Side-chain edits in a minibinder against a Cro/C1-type HTH protein

The target was a Cro/C1-type HTH DNA-binding domain-containing protein from Selenomonas ruminantium, possibly one domain of it: MFFKLNSCYTIDGVMELFDVKHTTKGMMGSANLRTRELTERFNMVADSNYSAQAIDYKIKNRKLKAVDFAIICDICGFEMWYRDRATDALLMALPIEKQLKFIMAAKKMTQEELRQIVTERTGKNISRSSISAKITGENVTVMELQVMADILGCDLKVYQRGTKNDGIEAIF

The starting design was a 79-residue minibinder: DEERARRERDERLERLRAAVLRYMEAVMETGNADPEGLLDVTRFQTDYRRDRMSEPNEAGLRALEERAARIERRIEASR

Structure prediction before any mutation:
Amino acid sequence: MFFKLNSCYTIDGVMELFDVKHTTKGMMGSANLRTRELTERFNMVADSNYSAQAIDYKIKNRKLKAVDFAIICDICGFEMWYRDRATDALLMALPIEKQLKFIMAAKKMTQEELRQIVTERTGKNISRSSISAKITGENVTVMELQVMADILGCDLKVYQRGTKNDGIEAIF
Amino acid sequence: DEERARRERDERLERLRAAVLRYMEAVMETGNADPEGLLDVTRFQTDYRRDRMSEPNEAGLRALEERAARIERRIEASR
């Protein structure tokens, strides 16, 4: 029963989206970082000048950009990775554009097919220019990236660095 | 000294990552994925994650370098 004890199973097999706010707070707690300290490091990495309030808003808001989340992960000692559900292979999530395009090529998923499925799941008609812009990774949110990964048969996961167990998945 | 060793490992890993990204760009340009090449890239990323996310050792880094060299030869052979 080894796999059954630690496996997450859903009826459709696509319900492994993580809560961005909860996960971010969990990573901060694991790294012993408060918002003020996180903000100082974020500004240094991103060459920005956000207040702690602005960073806290980014964390709470469902519109947190994947690139910003990647910076937060790195500061806290974590990394984003895709896990292919069919093969259990692990794929880098960064750089976002190249990795998404690689997975799309490997899955034989066209940009138009991806657009149609995203539209169906969100109930919003997403234009061809909008999906193209999200694939570049500059303005895609963490939640949108999770949805796109799920459509591609992958789960976006967050793993802590420097553990004996190959960066055990962060479960908060 | 410990900081220098860590930086040198990170530089080696980054060079290996860059080589794999060049192969991935070649795959995207053709529009057709070579199954063996896709497998090698997938395995590299899985093994790279292990060394990136755990405390890497010299044997692990050498194994990654050997896989990257095989991927490079595969790119060369596909021309």
């Amino acid at each position: 029963m080894f796999f059954k004890l630690n496996s997450c199973y859903t009826i459709d097999g696509v319900m492994e989206l993580f809560d961005v706010k909860h996960t971010t707070k969990g990573m901060m707690g694991s790294a012993n970082l408060r918002t003020r300290e996180l903000t100082e490091r974020f500004n240094m990495v991103a060459d920005s000048n956000y207040s702690a309030q602005a960073i806290d808003y980014k964390i709470k808001n469902r519109k947190l950009k994947a690139v910003d989340f990647a910076i937060i992960c790195d500061i806290c000692g974590f990394e984003m990775w895709y896990r292919d559900r069919a093969t259990d292979a692990l794929l880098m999530a960064l750089p976002i554009e190249k990795q998404l395009k690689f997975i799309m090529a490997a899955k034989k998923m066209t940009q138009e097919e991806l657009r149609q499925i995203v539209t169906e799941r969100t109930g919003k008609n997403i234009s061809r220019s909008s999906i193209s812009a999200k694939i570049t990774g500059e303005n895609v949110t963490v939640m949108e990236l999770q949805v796109m990964a799920d459509i591609l048969g992958c789960d976006l996961k967050v793993y802590q660095r420097g553990t004996k167990n190959d960066g055990i998945e962060a479960i908060f | 000294d410990e900081e220098r060793a860590r930086r040198e490992r990170d530089e080696r890993l980054e060079r290996l990552r860059a080589a794999v990204l060049r192969y991935m760009e070649a795959v995207m340009e053709t529009g057709n994925a070579d199954p063996e090449g896709l497998l090698d890239v997938t395995r590299f990323q899985t093994d790279y994650r292990r060394d990136r996310m755990s405390e890497p050792n010299e044997a692990g880094l050498r194994a990654l370098e050997e896989r990257a060299a095989r991927i490079e030869r595969r790119i060369e052979a596909s021309r």

The target site combined strands bearing Glu79, Trp81, Leu90, Leu91, Met92 and Tyr159 with a helix bearing Lys98, Gln99, Phe102 and Ala105, and a loop from Arg161 to Ile168. The binder's first helix lay mainly against the target helix, while its second ran from Phe102 across the strands to the loop. All structures and effects on binding described here came from computation rather than experiment. Each variant was made from, and compared with, the best design so far, called the baseline.

Variant 1. Gln45Asn shortened a residue in the binder's second helix that lay against target Leu91 and Met92 and hydrogen-bonded to the Met92 backbone. The variant ranked lower and was set aside. It could not be placed reliably on the target, but asparagine, one methylene shorter, may have been unable to reach that backbone.

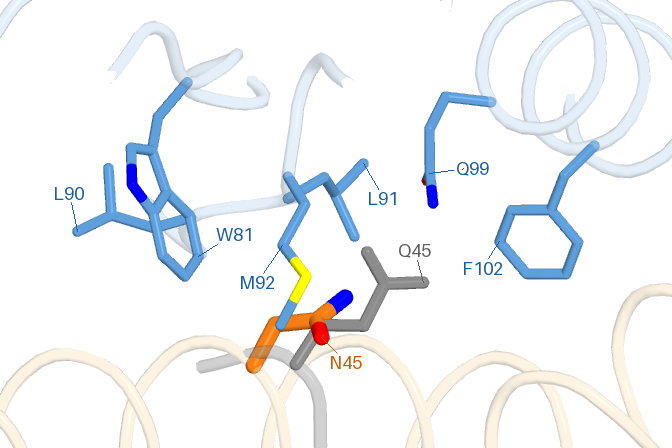
Gln45Asn is shown with the old side chain gray, the new one orange, and target residues, including Leu91 and Met92, blue. Throughout, dashed lines are the polar contacts of just the one model drawn; the description keeps to bonds found in a majority of the models.

Variant 2. Thr42Phe enlarged a second-helix residue touching target Leu91, while Gln45Ser replaced the glutamine beside Met92. The pair came out behind in the prediction and was dropped. No dependable model of the complex emerged. Serine may have been too short or phenylalanine too bulky, and the effects could not be separated.

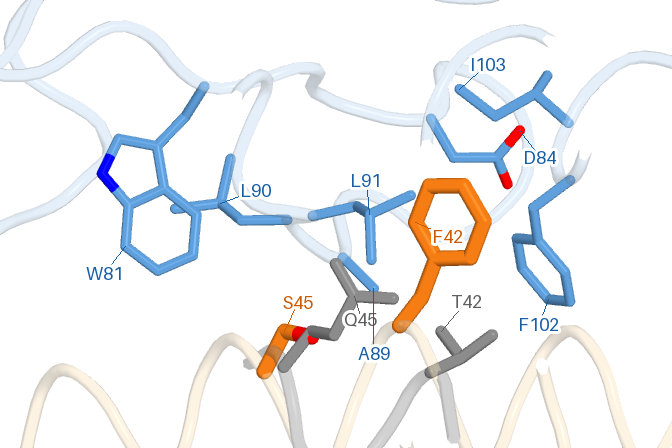
Thr42Phe and Gln45Ser appear with target Leu90, Leu91 and Phe102.

Variant 3. Gln45Met exchanged the amide bonded to target Met92 for a nonpolar chain of similar length. This variant was predicted to bind much worse, and glutamine stayed. Although its placement was uncertain, the result suggested that length was insufficient without the amide's hydrogen bonding.

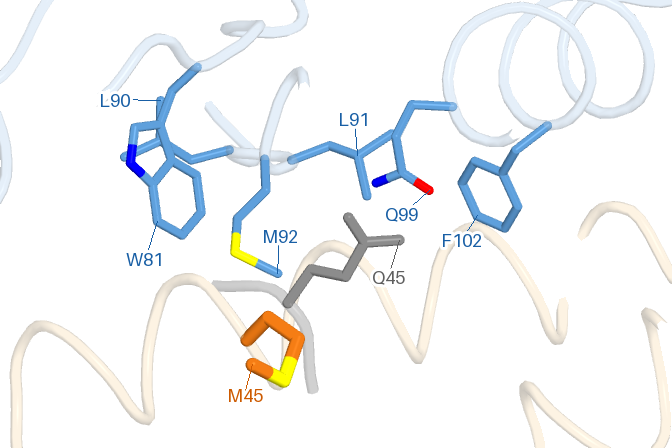
Gln45Met is drawn among target Leu91, Met92 and Gln99.

Variant 4. Leu21Ile altered a first-helix residue resting on target Pro95, and Gln45Leu replaced the glutamine at Leu91 and Met92. The variant ranked lower, so neither edit was kept. Its contacts could not be assigned with confidence. Leucine's inability to form a side-chain hydrogen bond was a plausible cause, though isoleucine may also have contributed.

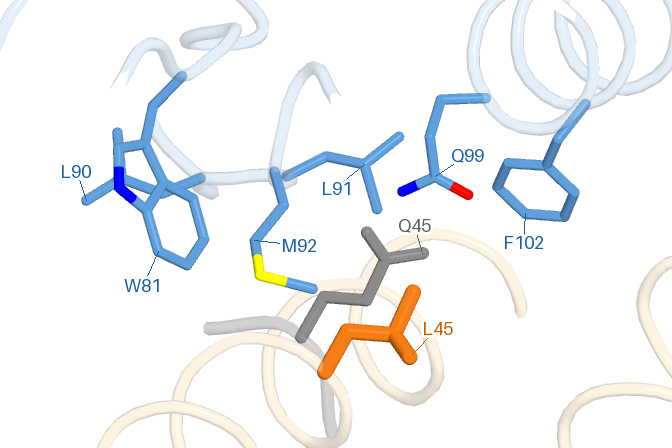
Gln45Leu is shown near target Leu91, Met92 and Phe102.

Variant 5. Arg52Asn removed a positive charge near the end of the binder's second helix. The arginine had formed a salt bridge with target Glu79 while lying close to target Arg161. The variant came out far ahead in the prediction and became the baseline. Asn52 made no persistent contact, while binder Val20 gained contact with target Met92 and binder Leu38 left Ala106. Relief of repulsion from Arg161, perhaps with a shift in seating, apparently outweighed the lost salt bridge.

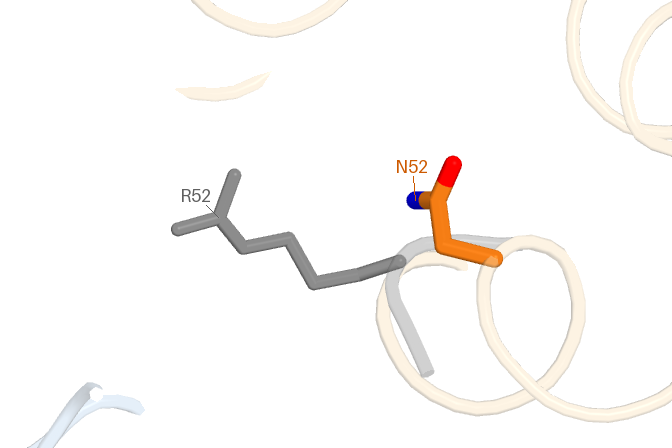
Arg52Asn is shown with the old binder laid onto the new pose and no target residue near enough to draw.

Variant 6. Met24Gln and Met28Ile changed adjacent turns of the first helix. In the baseline, Met24 touched target Lys98, Gln99 and Phe102, and Met28 touched Phe102 and Ala105. The pair ranked much lower and was discarded. Gln24 kept Phe102 and hydrogen-bonded to Gln99, but Ile28 lay against Lys98 and Lys101 instead. Binder Val20 and Leu21 both lost target Met92, although Leu38 regained Ala106. Disturbed hydrophobic packing along the helix was the likely cost, but this variant alone could not assign it to either edit.

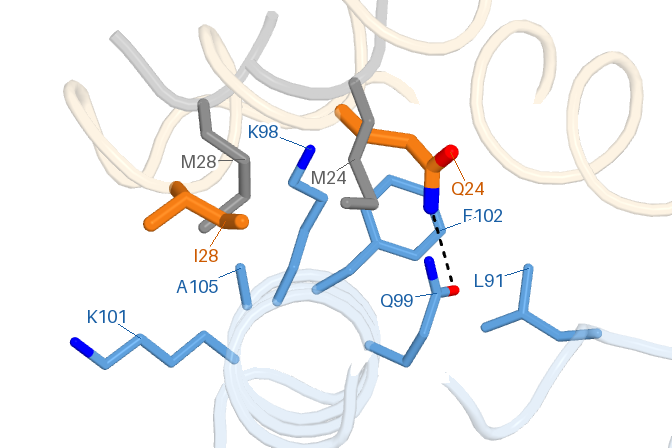
Met24Gln and Met28Ile appear with target Lys98, Gln99, Lys101, Phe102 and Ala105.

Variant 7. Leu21Tyr put an aromatic ring where leucine met target Met92 and Pro95, and Asp47Glu lengthened a second-helix residue with no lasting target contact. Predicted binding was much worse, and the baseline stood. Tyr21 retained both partners and added a hydrogen bond to the target Leu94 backbone, while Glu47 remained unengaged. These contacts did not explain the loss.

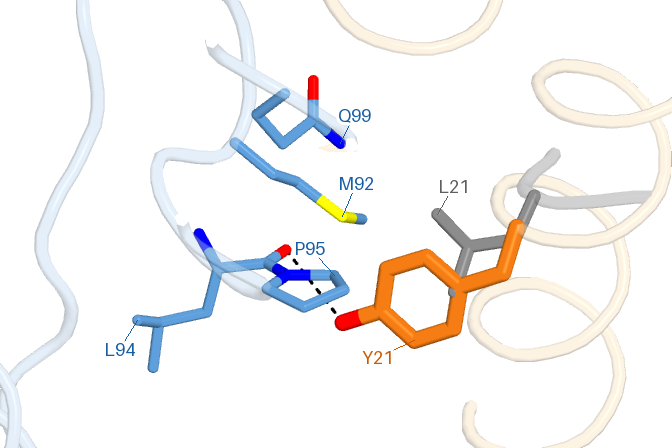
Leu21Tyr is drawn beside target Met92, Leu94 and Pro95.

Variant 8. Leu21Tyr, again at target Met92 and Pro95, was combined with Gln45Ala. In this baseline, the glutamine hydrogen-bonded to target Gln99 as well as the Met92 backbone. The variant fell far behind in the prediction and was dropped. No reliable arrangement was found. Alanine could supply neither bond, a likely penalty, but the tyrosine could also have been responsible.

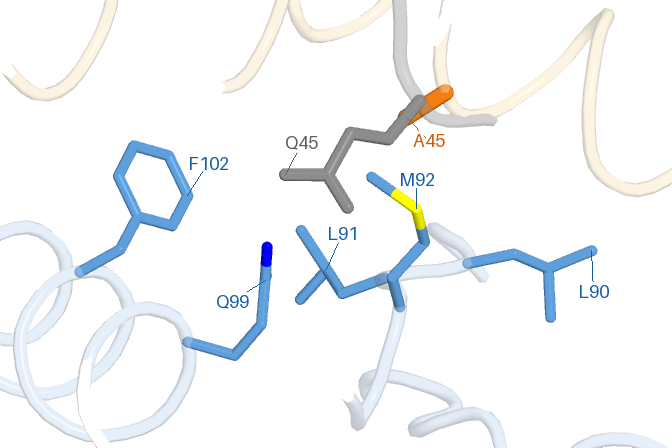
Gln45Ala is shown near target Leu91, Met92 and Gln99, with the variant laid onto the earlier design's pose.

Variant 9. Met24Gln replaced the methionine at target Lys98, Gln99 and Phe102, and Tyr48Phe removed the hydroxyl from a second-helix ring touching target Trp81. The variant ranked higher, and both edits entered the baseline. Gln24 hydrogen-bonded to Gln99 and the Lys98 backbone while still touching Phe102, and Phe48 kept Trp81. Binder Arg17 gained a salt bridge to Glu79 and binder Met53 made backbone hydrogen bonds with Gly162 and Thr163, though binder Glu25 left Lys98. Better polar pairing or a more hydrophobic ring may have helped, but neither edit was tested alone.

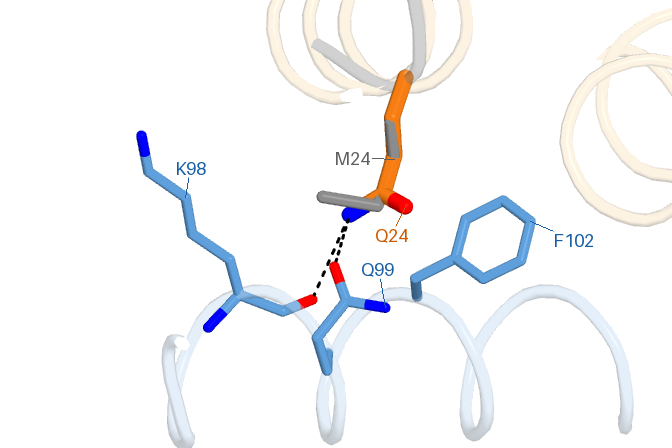
Met24Gln appears with target Lys98, Gln99 and Phe102.

Variant 10. Met28Ile, now by itself, replaced the binder methionine spanning target Phe102 and Ala105. It was predicted to bind much worse, so methionine remained. Ile28 touched only Phe102, while binder Gln45 lost its packing against Met92 and binder Ser54 left Thr163. The shorter, beta-branched chain probably lacked methionine's reach and flexibility, which may also have accounted for variant 6.

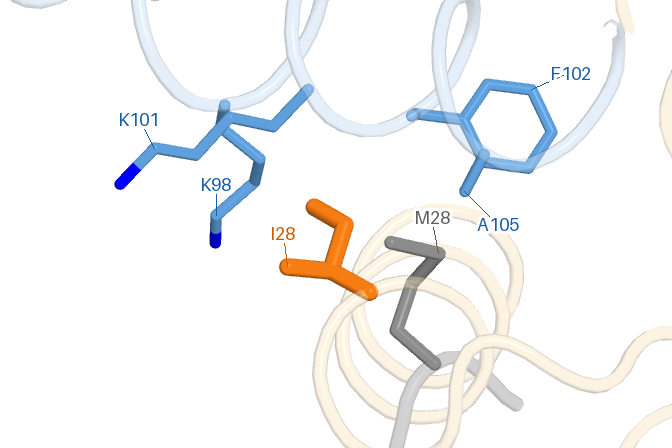
Met28Ile is drawn with target Lys98, Lys101, Phe102 and Ala105.

Variant 11. Gln45Tyr placed a ring at the position bonded to target Met92 and Gln99, and Ser54Gln enlarged a binder loop residue touching target Thr163 and Lys164. Together they ranked much lower and were not kept. The complex was too uncertain to interpret. Tyrosine probably could not reproduce glutamine's bonding geometry, though a cost from the loop edit remained possible.

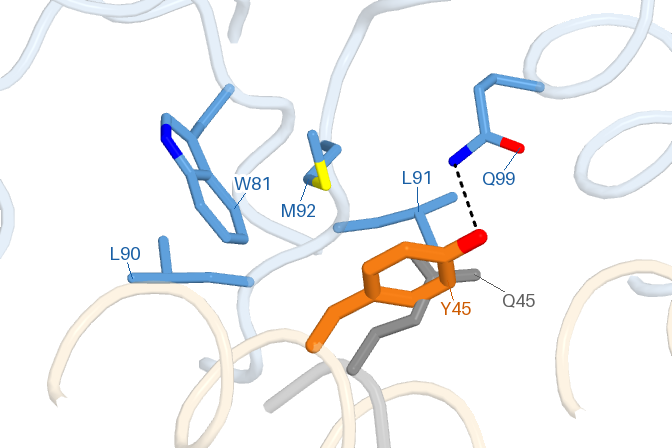
Gln45Tyr is shown among target Trp81, Leu91, Met92 and Gln99.

Variant 12. Arg49Val and Arg50Lys changed neighbors in the second helix. Arg49 had lain against target Trp81, Leu90 and Tyr159, while Arg50 engaged target Asp88 through a salt bridge and a hydrogen bond to its backbone. The pair came out ahead in the prediction and was carried forward. Val49 nestled among Trp81, Leu90, Leu91 and Met92, and Lys50 rested on Leu90. Binder Phe48 reached Met92, Asn52 hydrogen-bonded to Glu79, and Met53 met Tyr159, while some contacts with target Thr163 and Lys164 disappeared. A compact nonpolar residue plausibly suited this hydrophobic patch better than arginine, although the gain belonged to the pair.

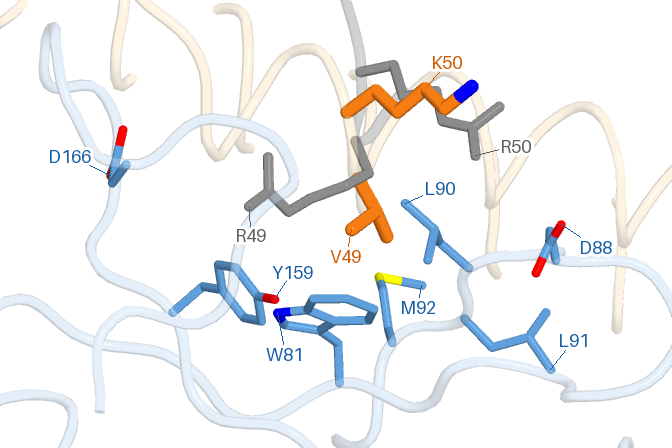
Arg49Val and Arg50Lys appear with target Trp81, Asp88, Leu90, Leu91, Met92 and Tyr159.

Variant 13. Leu38Asp introduced a negative charge where the binder's second helix touched target Phe102. The variant ranked much lower, and leucine was retained. Asp38 found no stable partner, and binder Gln45 and Val49 lost their packing against target Met92. A short carboxylate was probably a poor match for the aromatic ring, with effects that spread along the helix.

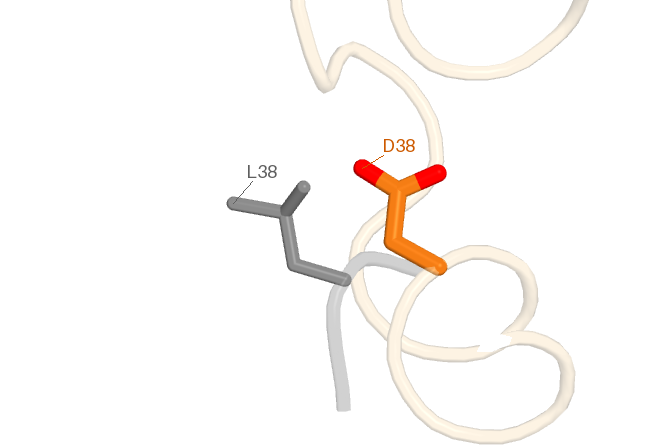
Leu38Asp is shown with the old binder superposed on the new pose and no target residue within drawing range.

Variant 14. Thr46Leu replaced a binder residue that touched target Leu90 and hydrogen-bonded to its backbone, while Val49Phe enlarged the valine amid Trp81, Leu90, Leu91 and Met92. The prediction put this variant far behind, leaving the baseline unchanged. No trustworthy placement resulted. Loss of the threonine hydroxyl, crowding by the larger side chains, or both could have been responsible.

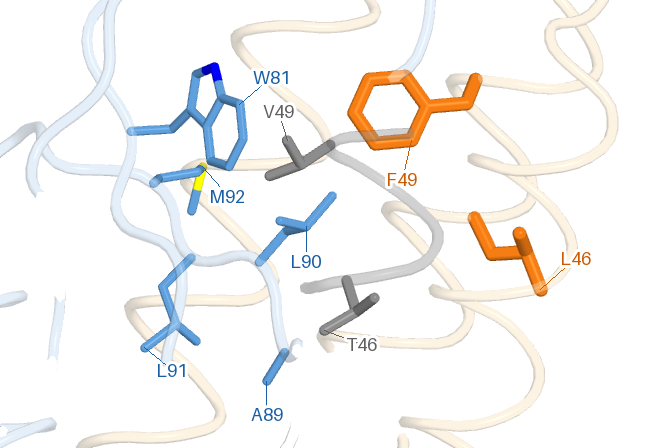
Thr46Leu and Val49Phe are drawn near target Trp81, Leu90 and Met92, with the variant laid onto the earlier design's pose.

Variant 15. Leu38Lys put a positive charge at the contact with target Phe102, and Ser54Phe enlarged a loop residue that only grazed target Gly162, Thr163 and Asp166. The variant was predicted to bind much worse and was discarded. Its position on the target was unresolved. As with aspartate, a charge at binder position 38 may have spoiled nonpolar packing, but the phenylalanine's share was unknown.

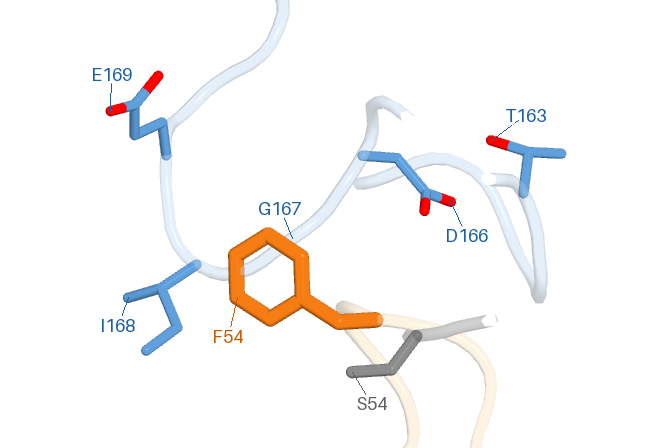
Ser54Phe appears near target Thr163, Asp166 and Ile168, with the variant superposed on the earlier design's pose.

The best design was variant 12, carrying Met24Gln, Tyr48Phe, Arg49Val, Arg50Lys and Arg52Asn. It ranked far higher than the start, and its interface was modelled with confidence. Its sequence was: DEERARRERDERLERLRAAVLRYQEAVMETGNADPEGLLDVTRFQTDFVKDNMSEPNEAGLRALEERAARIERRIEASR

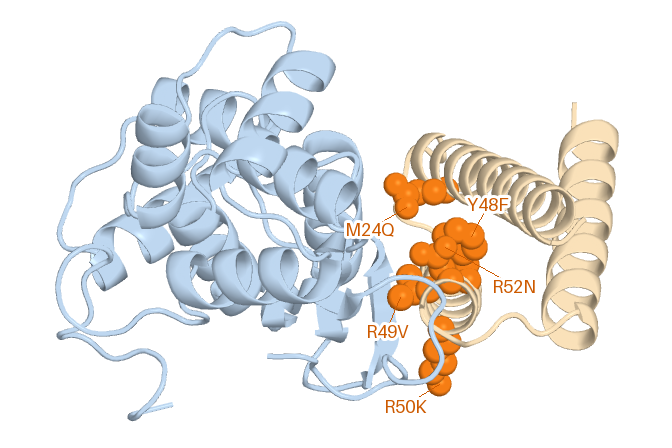
The final complex is shown with the target pale blue, the binder pale orange, and side chains that differ from the start as orange spheres.

The predictions favored a largely hydrophobic interface around a glutamine at binder position 45, whose amide reached the target's Met92 backbone and Gln99. Every variant replacing it ranked lower, although only asparagine and methionine were tried alone. Around target Phe102, they favored a long, flexible methionine at binder position 28 and a nonpolar leucine at 38, alongside Val41 and a Gln24 that also bonded to Gln99.

On the target strands, the preferred design covered Met92 with binder Val20, Leu21 and Phe48, set a compact Val49 against Trp81 and Leu90, and held the Leu90 backbone through Thr46. Near target Glu79 and Arg161, neutral asparagine at binder position 52 was strongly favored over arginine, despite the latter's salt bridge.

The predictions argued against shortening or removing the amide at binder position 45, isoleucine at 28, and charge at 38, most clearly aspartate. Tyrosine at 21 and bulkier replacements for Thr42, Thr46, Val49 or Ser54 also appeared only in lower-ranking variants, but always with a second edit, making them less certain choices to avoid.